User: The target is an ABM domain-containing protein from Desulfosarcina.

Target sequence: MITILFSVRVVDGKVEAFHEFAEQATPLSRADDGCLGYVFHQQKDDPRNFVLREQWRDKEALAEHIKHLIAVFGPPKPGEQLPASMTALCESFDLKFYNVIGD

Starting nanobody, numbered sequentially along the chain: EVQLVESGGGLVQPGGSLRLSCAASGGDSGYLSMGWFRQAPGKEREFVAAINLFVDLPAYADSVKGRFTISADNSKNTAYLQMNSLKPEDTAVYYCAKSRSNGSWDWGQGTLVTVSS

The predicted pose of the binder on its target:
Amino acid sequence: MITILFSVRVVDGKVEAFHEFAEQATPLSRADDGCLGYVFHQQKDDPRNFVLREQWRDKEALAEHIKHLIAVFGPPKPGEQLPASMTALCESFDLKFYNVIGD
Amino acid sequence: EVQLVESGGGLVQPGGSLRLSCAASGGDSGYLSMGWFRQAPGKEREFVAAINLFVDLPAYADSVKGRFTISADNSKNTAYLQMNSLKPEDTAVYYCAKSRSNGSWDWGQGTLVTVSS
């Protein structure tokens, strides 16, 4: 099982666009084979900050999900991993992998 | 801080092969991918290949697809670039790179690859 926290600070003026991206990405990601959880969160006291918590059964499921995101949202910039249409909304981001405690 | 040590560069004839290695040490947390960029004389640095360390998903520049193969050995914190069917246009300094979780890159010192008859 793979757990990811993806933290984003959205470019000023792009919060609504990112919220729309999150609403679009959530159902198609949850429908991908091996998705165990996929939930965006927006910080209550700073609406430019978001966190996505996602969980995947295995590496193969996550790799296919990444391909699906690229097919729907377009290619990343050369050398990058995430669709350029999404990263263009981000002032900064951080993507980290976690082990579960108390499983 | 990450330290990246490239090896395997050299002189090779057109149609030949080389294998680059990049061993990483230090700076363990927050990294997503390892890969290579290259810079030919008088040109800007360009992306060559990278591999996502968590899902083993490779990506290639169009100019090298089908000729270059990237792989990683996570137990050794090392990435490899197998370069086949080399052309004079592949002549460049090849820089190992490791991406941080925020999308920025850390760089090695570079290794020269010369493809010439």

All structures and binding changes here come from a computational model, not from measurement.

Is F54L with G103D something I'd regret ordering, going by predicted binding?

Reply: Probably; predicted binding gets much worse. In the parent sequence, F54 in CDR2 rests against target F97, while G103 in CDR3 only grazes target F93. Leucine keeps the hydrophobicity but loses the ring, and aspartate adds charge. The variant has no reliable pose, so either could be responsible.

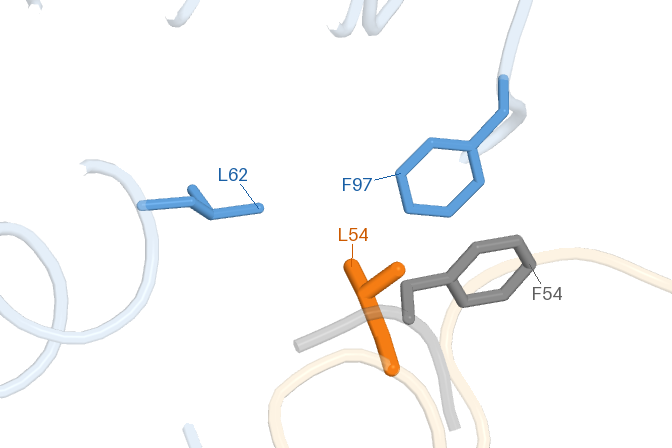
F54L near target L62 and F97, with the old side chain gray, the new one orange and target residues blue. These views use one predicted model apiece and draw its polar contacts as dashes; the description keeps to bonds found in a majority of the models.

User: Describe the change in predicted affinity from G30V and N102W.

Reply: Predicted affinity falls sharply. G30 in CDR1 has no lasting contact with the target, and N102 in CDR3 just brushes target F93 and D94. Both substitutions add hydrophobic bulk, but the model cannot place the variant with confidence, and those sparse contacts don't explain the loss.

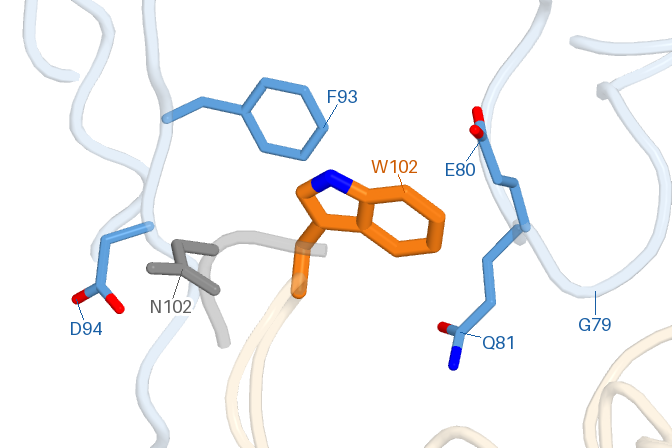
N102W beside target G79, E80, Q81, F93 and D94.

User: Which direction does predicted affinity move with S33M and F54G?

Reply: Steeply downward. S33 in CDR1 lightly touches target Q81, and methionine puts a long nonpolar chain by that polar residue. Glycine removes the whole side chain that meets target F97. Losing the ring is a plausible cause, though the new pose is uncertain.

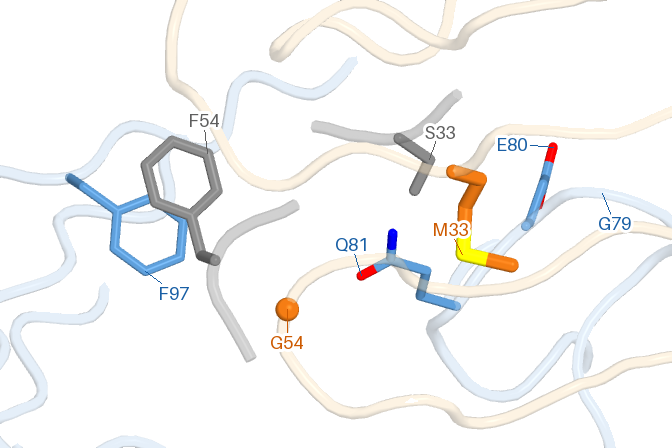
S33M and F54G with target G79, E80, Q81 and F97.

User: Characterise the modelled effect of L32I and V55M on binding.

Reply: Very unfavourable: modelled binding suffers badly. L32 in CDR1 lies against target L95, and V55 in CDR2 sits on K59 and L62 of a target helix. Isoleucine moves a branch closer to the backbone, while methionine may be too long for valine's spot. No dependable pose emerges to check this.

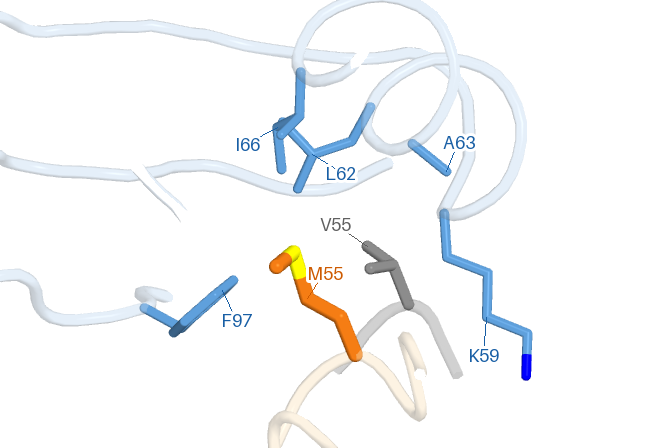
V55M among target K59, L62, A63, I66 and F97.

User: Sort L32F with N102M into a predicted bin: stronger binder, weaker binder, or no change.

Reply: Weaker binder, as predicted by the model. Phenylalanine puts a rigid ring where L32 meets target L95, and methionine replaces a polar amide near target F93 and D94. Either might fit poorly, but the variant's placement is too doubtful to say.

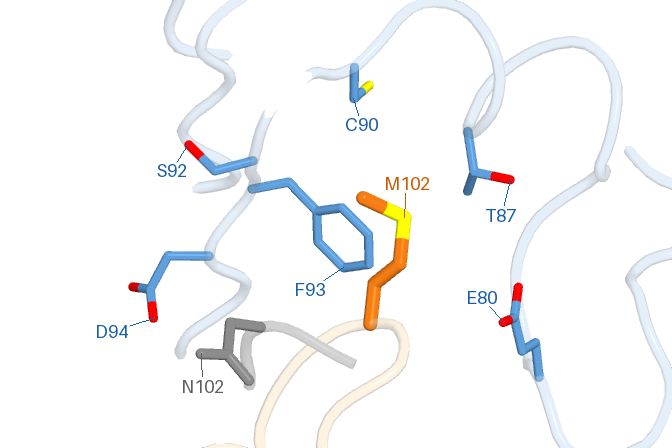
N102M, laid onto the parent's pose, with target E80, T87, C90, S92, F93 and D94.

User: Would F54I and L57I be expected to help or hurt the interaction?

Reply: Hurt, and the expected loss is large. F54 again gives up its ring beside target F97, and L57 in CDR2 changes shape where it leans on I66 of the target helix. No convincing complex results, suggesting that hydrophobicity alone is not enough at one or both sites.

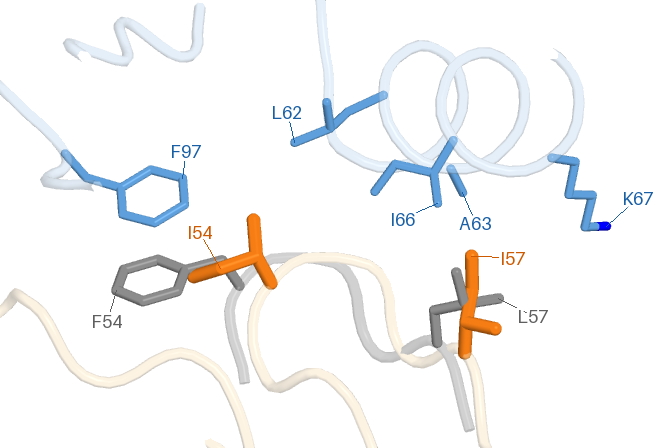
L57I and F54I with target L62, A63, I66, K67 and F97.

User: On the predictions, would I regret ordering L57E with W105Y?

Reply: Probably; predicted binding drops a long way. Glutamate brings a charge to L57's nonpolar contact with target I66, where it could be costly to bury. Tyrosine shrinks the CDR3 ring that covers G79 in a target loop. The binding mode becomes unclear, and neither substitution can be singled out.

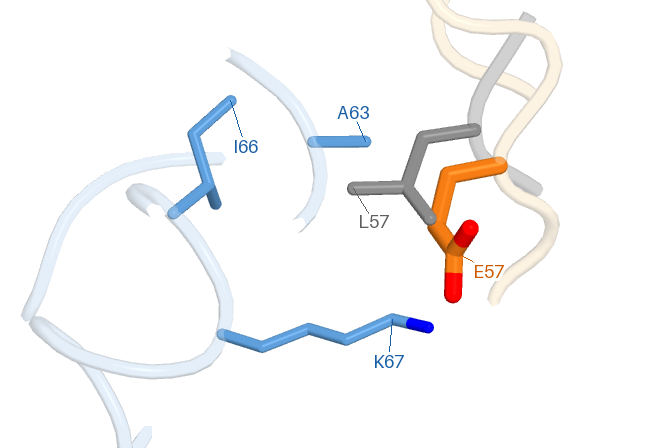
L57E next to target A63, I66 and K67.

User: How does predicted affinity change with L32I and S101G?

Reply: It holds about steady in the prediction. L32 touches target L95, whereas I32 touches target F97. S101 in CDR3 hydrogen-bonds to target D94 and contacts L95, while glycine merely skims target F93. That hydrogen bond seems dispensable in this pairing, and the tolerance of L32I casts suspicion on its earlier partner, V55M. The parent sequence stays.

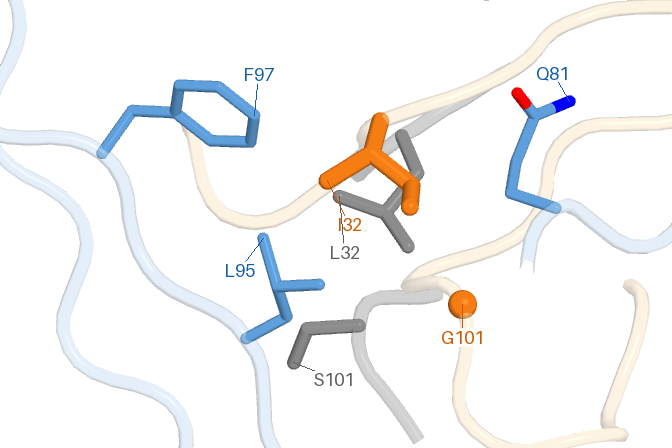
S101G and L32I with target Q81, L95 and F97, the old binder laid onto the new pose.

User: Which way does computed affinity go with S33N and D56I?

Reply: Downward, in the computation. D56 in CDR2 forms a salt bridge with target K59, which isoleucine cannot make, and asparagine modestly enlarges S33 near target Q81. The missing charge pair is a reasonable suspect, but there is no trustworthy pose to confirm it.

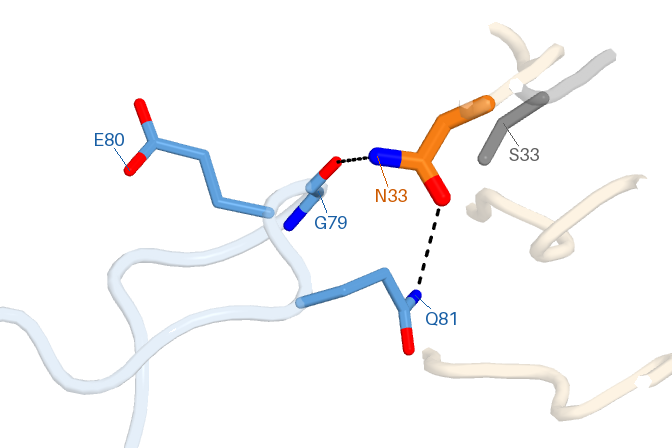
S33N near target G79, E80 and Q81.

User: Characterise the predicted effect of S33A and G103L.

Reply: Unfavourable: predicted binding suffers. Alanine removes a hydroxyl near target Q81, and leucine adds bulk near target F93. Both parent contacts are faint and the new pose is unresolved, so contacts explain little. CDR3 may need glycine's flexibility at 103.

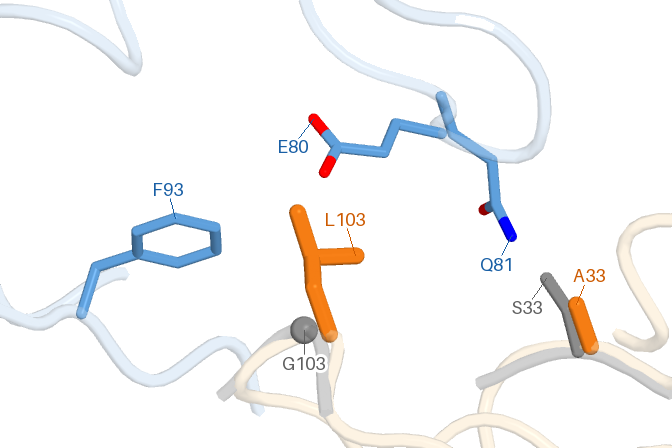
G103L and S33A with target E80, Q81 and F93.

User: Is F54S with G103N a predicted stronger binder, weaker binder, or no change?

Reply: A much weaker predicted binder. Serine is small and polar, a poor replacement for a ring against target F97, and asparagine restricts the backbone near target F93. The model finds no settled arrangement. As in the first step, these two positions change together, so their effects are entangled.

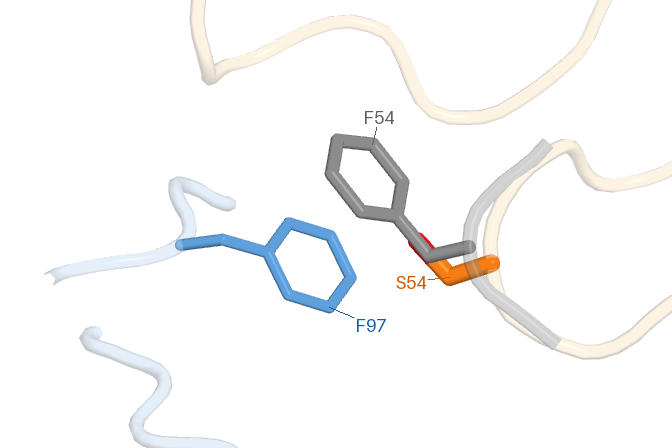
F54S facing target F97.

User: Would N52H and V55M help or hurt in the model?

Reply: They hurt modelled binding severely. N52 in CDR2 nestles against target Q81 and hydrogen-bonds to it, a geometry that histidine's ring may not reproduce. Methionine again lengthens the side chain by target K59 and L62. With the pose in doubt, both remain suspects.

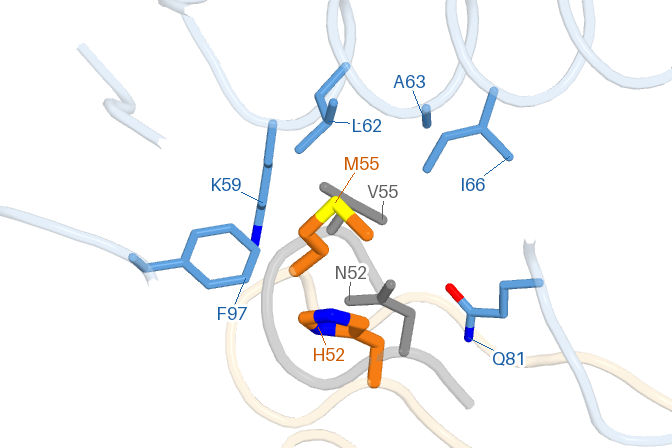
V55M and N52H with target K59, L62, A63, I66, Q81 and F97.

User: Would the predictions make me regret ordering S33D with S101R?

Reply: Probably; predicted binding is far poorer. Aspartate brings negative charge near target Q81 and its acidic neighbour E80. Arginine could in principle pair with target D94, but no credible pose shows that. Since glycine is tolerated at 101 alongside L32I, excess size seems a likelier problem there than losing serine's hydrogen bond.

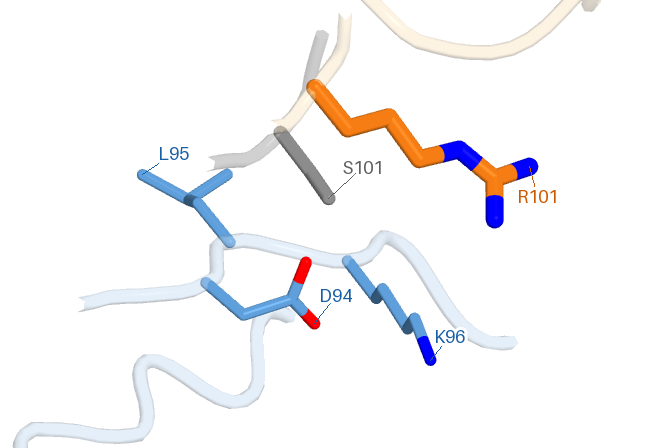
S101R beside target D94, L95 and K96.

User: Describe what N102I and G103M do to predicted affinity.

Reply: Predicted affinity falls a great deal. These neighbouring CDR3 residues only skirt the target strand around F93, and making both hydrophobic leaves the model unsure where the nanobody sits. They may matter more for loop shape than for direct contact.

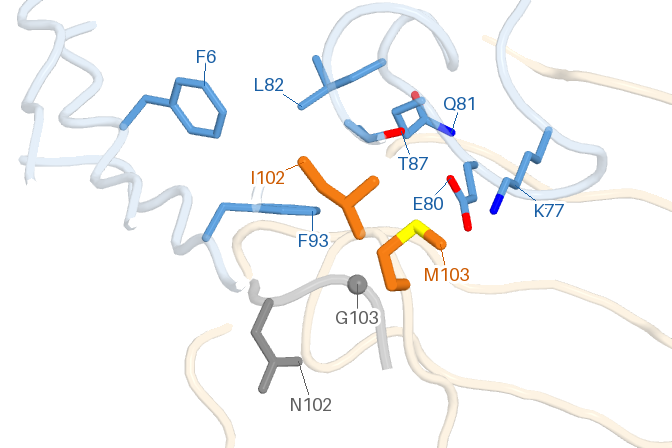
N102I and G103M, laid onto the parent's pose, with target F6, K77, E80, Q81, L82, T87 and F93.

User: Where does predicted affinity move with N52P and F54L?

Reply: Far downward, the model predicts. Proline cannot make N52's side-chain hydrogen bond to target Q81 and constrains the CDR2 backbone, while leucine removes the ring facing target F97. The complex is poorly defined, as with every nonaromatic residue at 54 so far.

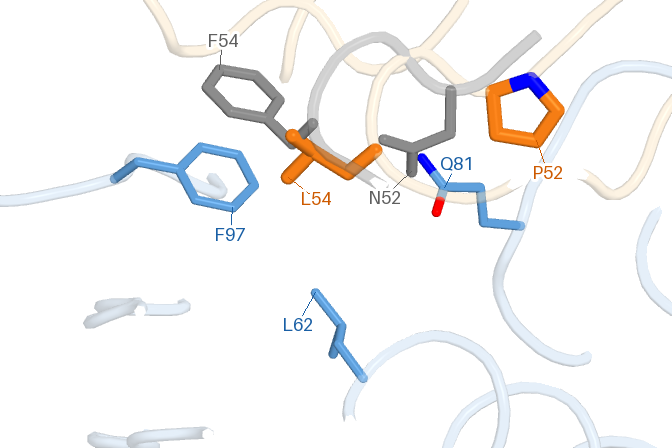
F54L and N52P with target L62, Q81 and F97.

User: Characterise the computed effect of G30N and F54Y.

Reply: Favourable: computed binding improves. Y54 keeps an aromatic ring against target F97, and N30 reaches target K96, where glycine had no stable contact. Binder S101 also shifts from target L95 to K96. Keeping the ring probably preserves the fit, though the gain could come from either substitution. Both enter the parent sequence.

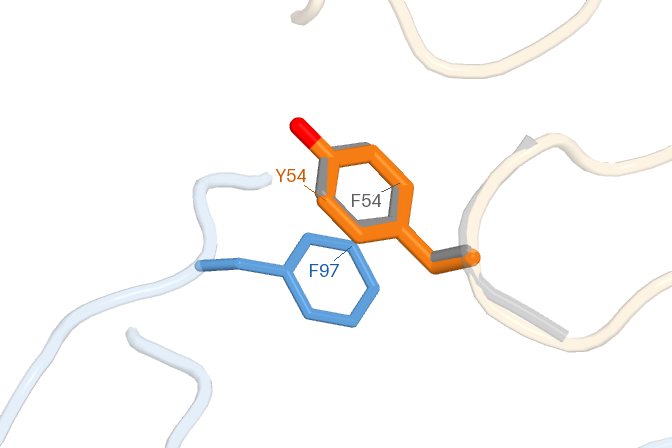
F54Y facing target F97.

User: Which predicted bin takes S33Y with V55T: stronger, weaker, or no change?

Reply: A much stronger predicted binder. Where serine hardly reached target Q81, Y33 lies against target E80 and Q81 and hydrogen-bonds to the Q81 backbone. T55, about the size of valine, keeps target L62 and A63 but lets go of K59.

Elsewhere, binder A50 meets target G79, and binder L57 gains contact with target Q81, including a hydrogen bond from its own backbone. Binder N30 and S101 leave target K96. Tyrosine's ring and hydroxyl plausibly grip this loop in a way the other residues tried at 33 cannot, although its share is not isolated. Both substitutions carry forward.

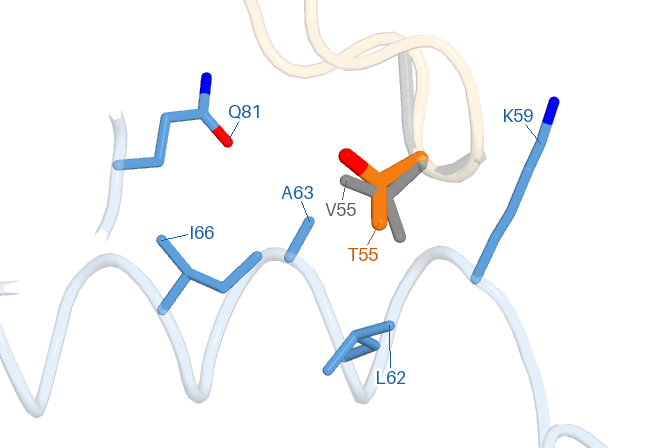
V55T among target K59, L62, A63, I66 and Q81.

User: Are S99T and W105R predicted to help or hurt?

Reply: They help predicted binding. W105 simply rests on target G79, whereas R105 forms a salt bridge with target E80 and hydrogen-bonds to the backbone of target P78. In CDR3, T99 brushes target G79 and E80, where serine had no persistent contact. Binder S101 returns to target L95 and adds a hydrogen bond to its backbone. Charge pairing with the loop is a likely contributor, and the two substitutions join the parent sequence together.

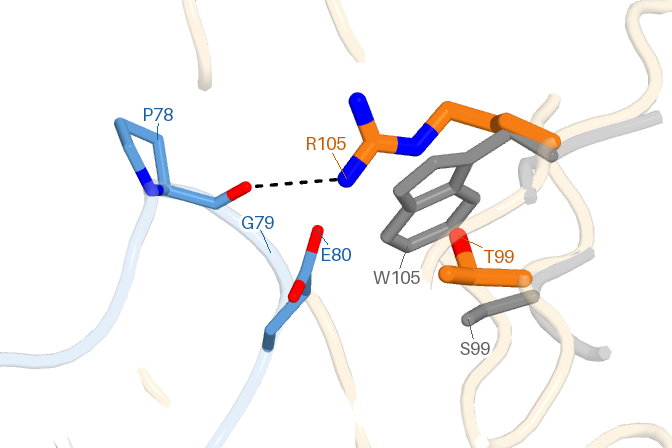
W105R and S99T with target P78, G79 and E80.

User: Is L32Y with T55L an order I'd regret, judging by predicted binding?

Reply: Probably; predicted binding gets much worse. Y32 keeps leucine's contacts with target L95 and F97 and adds a hydrogen bond to the L95 backbone, while binder N30 gains one to target K96. But L55 sits on target K59 and L62, where threonine met L62 and A63. Binder D56 loses its salt bridge to target K59, and binder L57 loses target I66 and K67.

The larger residue at 55 may push CDR2 off the helix, which would fit the methionine results too, though Y32 could contribute. The parent sequence stays.

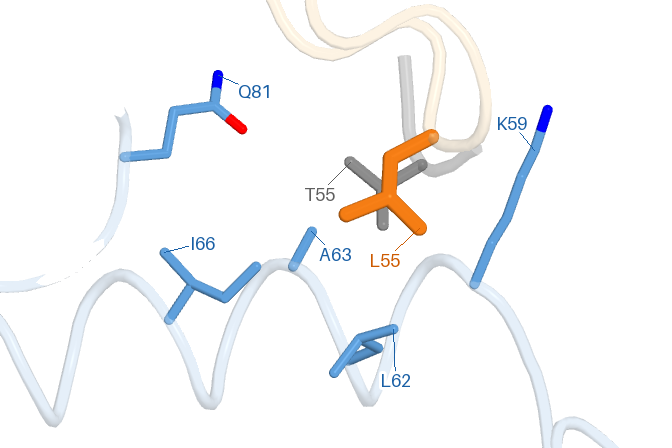
T55L among target K59, L62, A63, I66 and Q81.

User: Which design comes out best, and what does this target want from a binder?

Reply: The best carries G30N, S33Y, F54Y, V55T, S99T and W105R, with a confidently modelled interface and far better predicted binding than the start.

Its sequence: EVQLVESGGGLVQPGGSLRLSCAASGGDSNYLYMGWFRQAPGKEREFVAAINLYTDLPAYADSVKGRFTISADNSKNTAYLQMNSLKPEDTAVYYCAKTRSNGSRDWGQGTLVTVSS

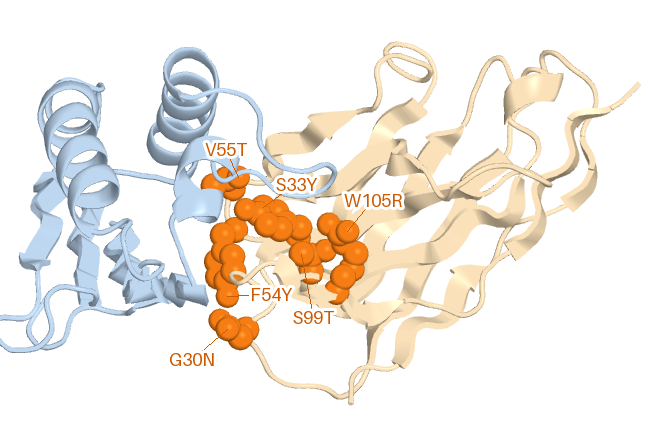
The whole final complex, with the target pale blue, the binder pale orange and side chains that differ from the start as orange spheres.

The predictions favour holding three parts of the target. On its P78 to Q81 loop, they favour a ring with a hydrogen-bonding tip at binder Y33, an amide at N52 for target Q81, and a positive charge at R105 for target E80. Binder F47 and A50 supply nonpolar packing there.

On the target strand, they favour an aromatic residue at binder 54 against F97, an aliphatic one at 32 by L95 and F97, and a small one at 101, where serine bonds to target D94 and L95.

On the target helix, they favour compact threonine or valine at binder 55 against L62 and A63, aspartate at 56 for K59, and leucine at 57 against I66 and K67.

They disfavour losing the ring at binder 54, longer side chains at 55, rings at 32, hydrophobic bulk at 102, and replacing G103. Every step changes two residues, so these preferences are inferences, and extra hydrogen bonds in one region may not repay lost contacts in another.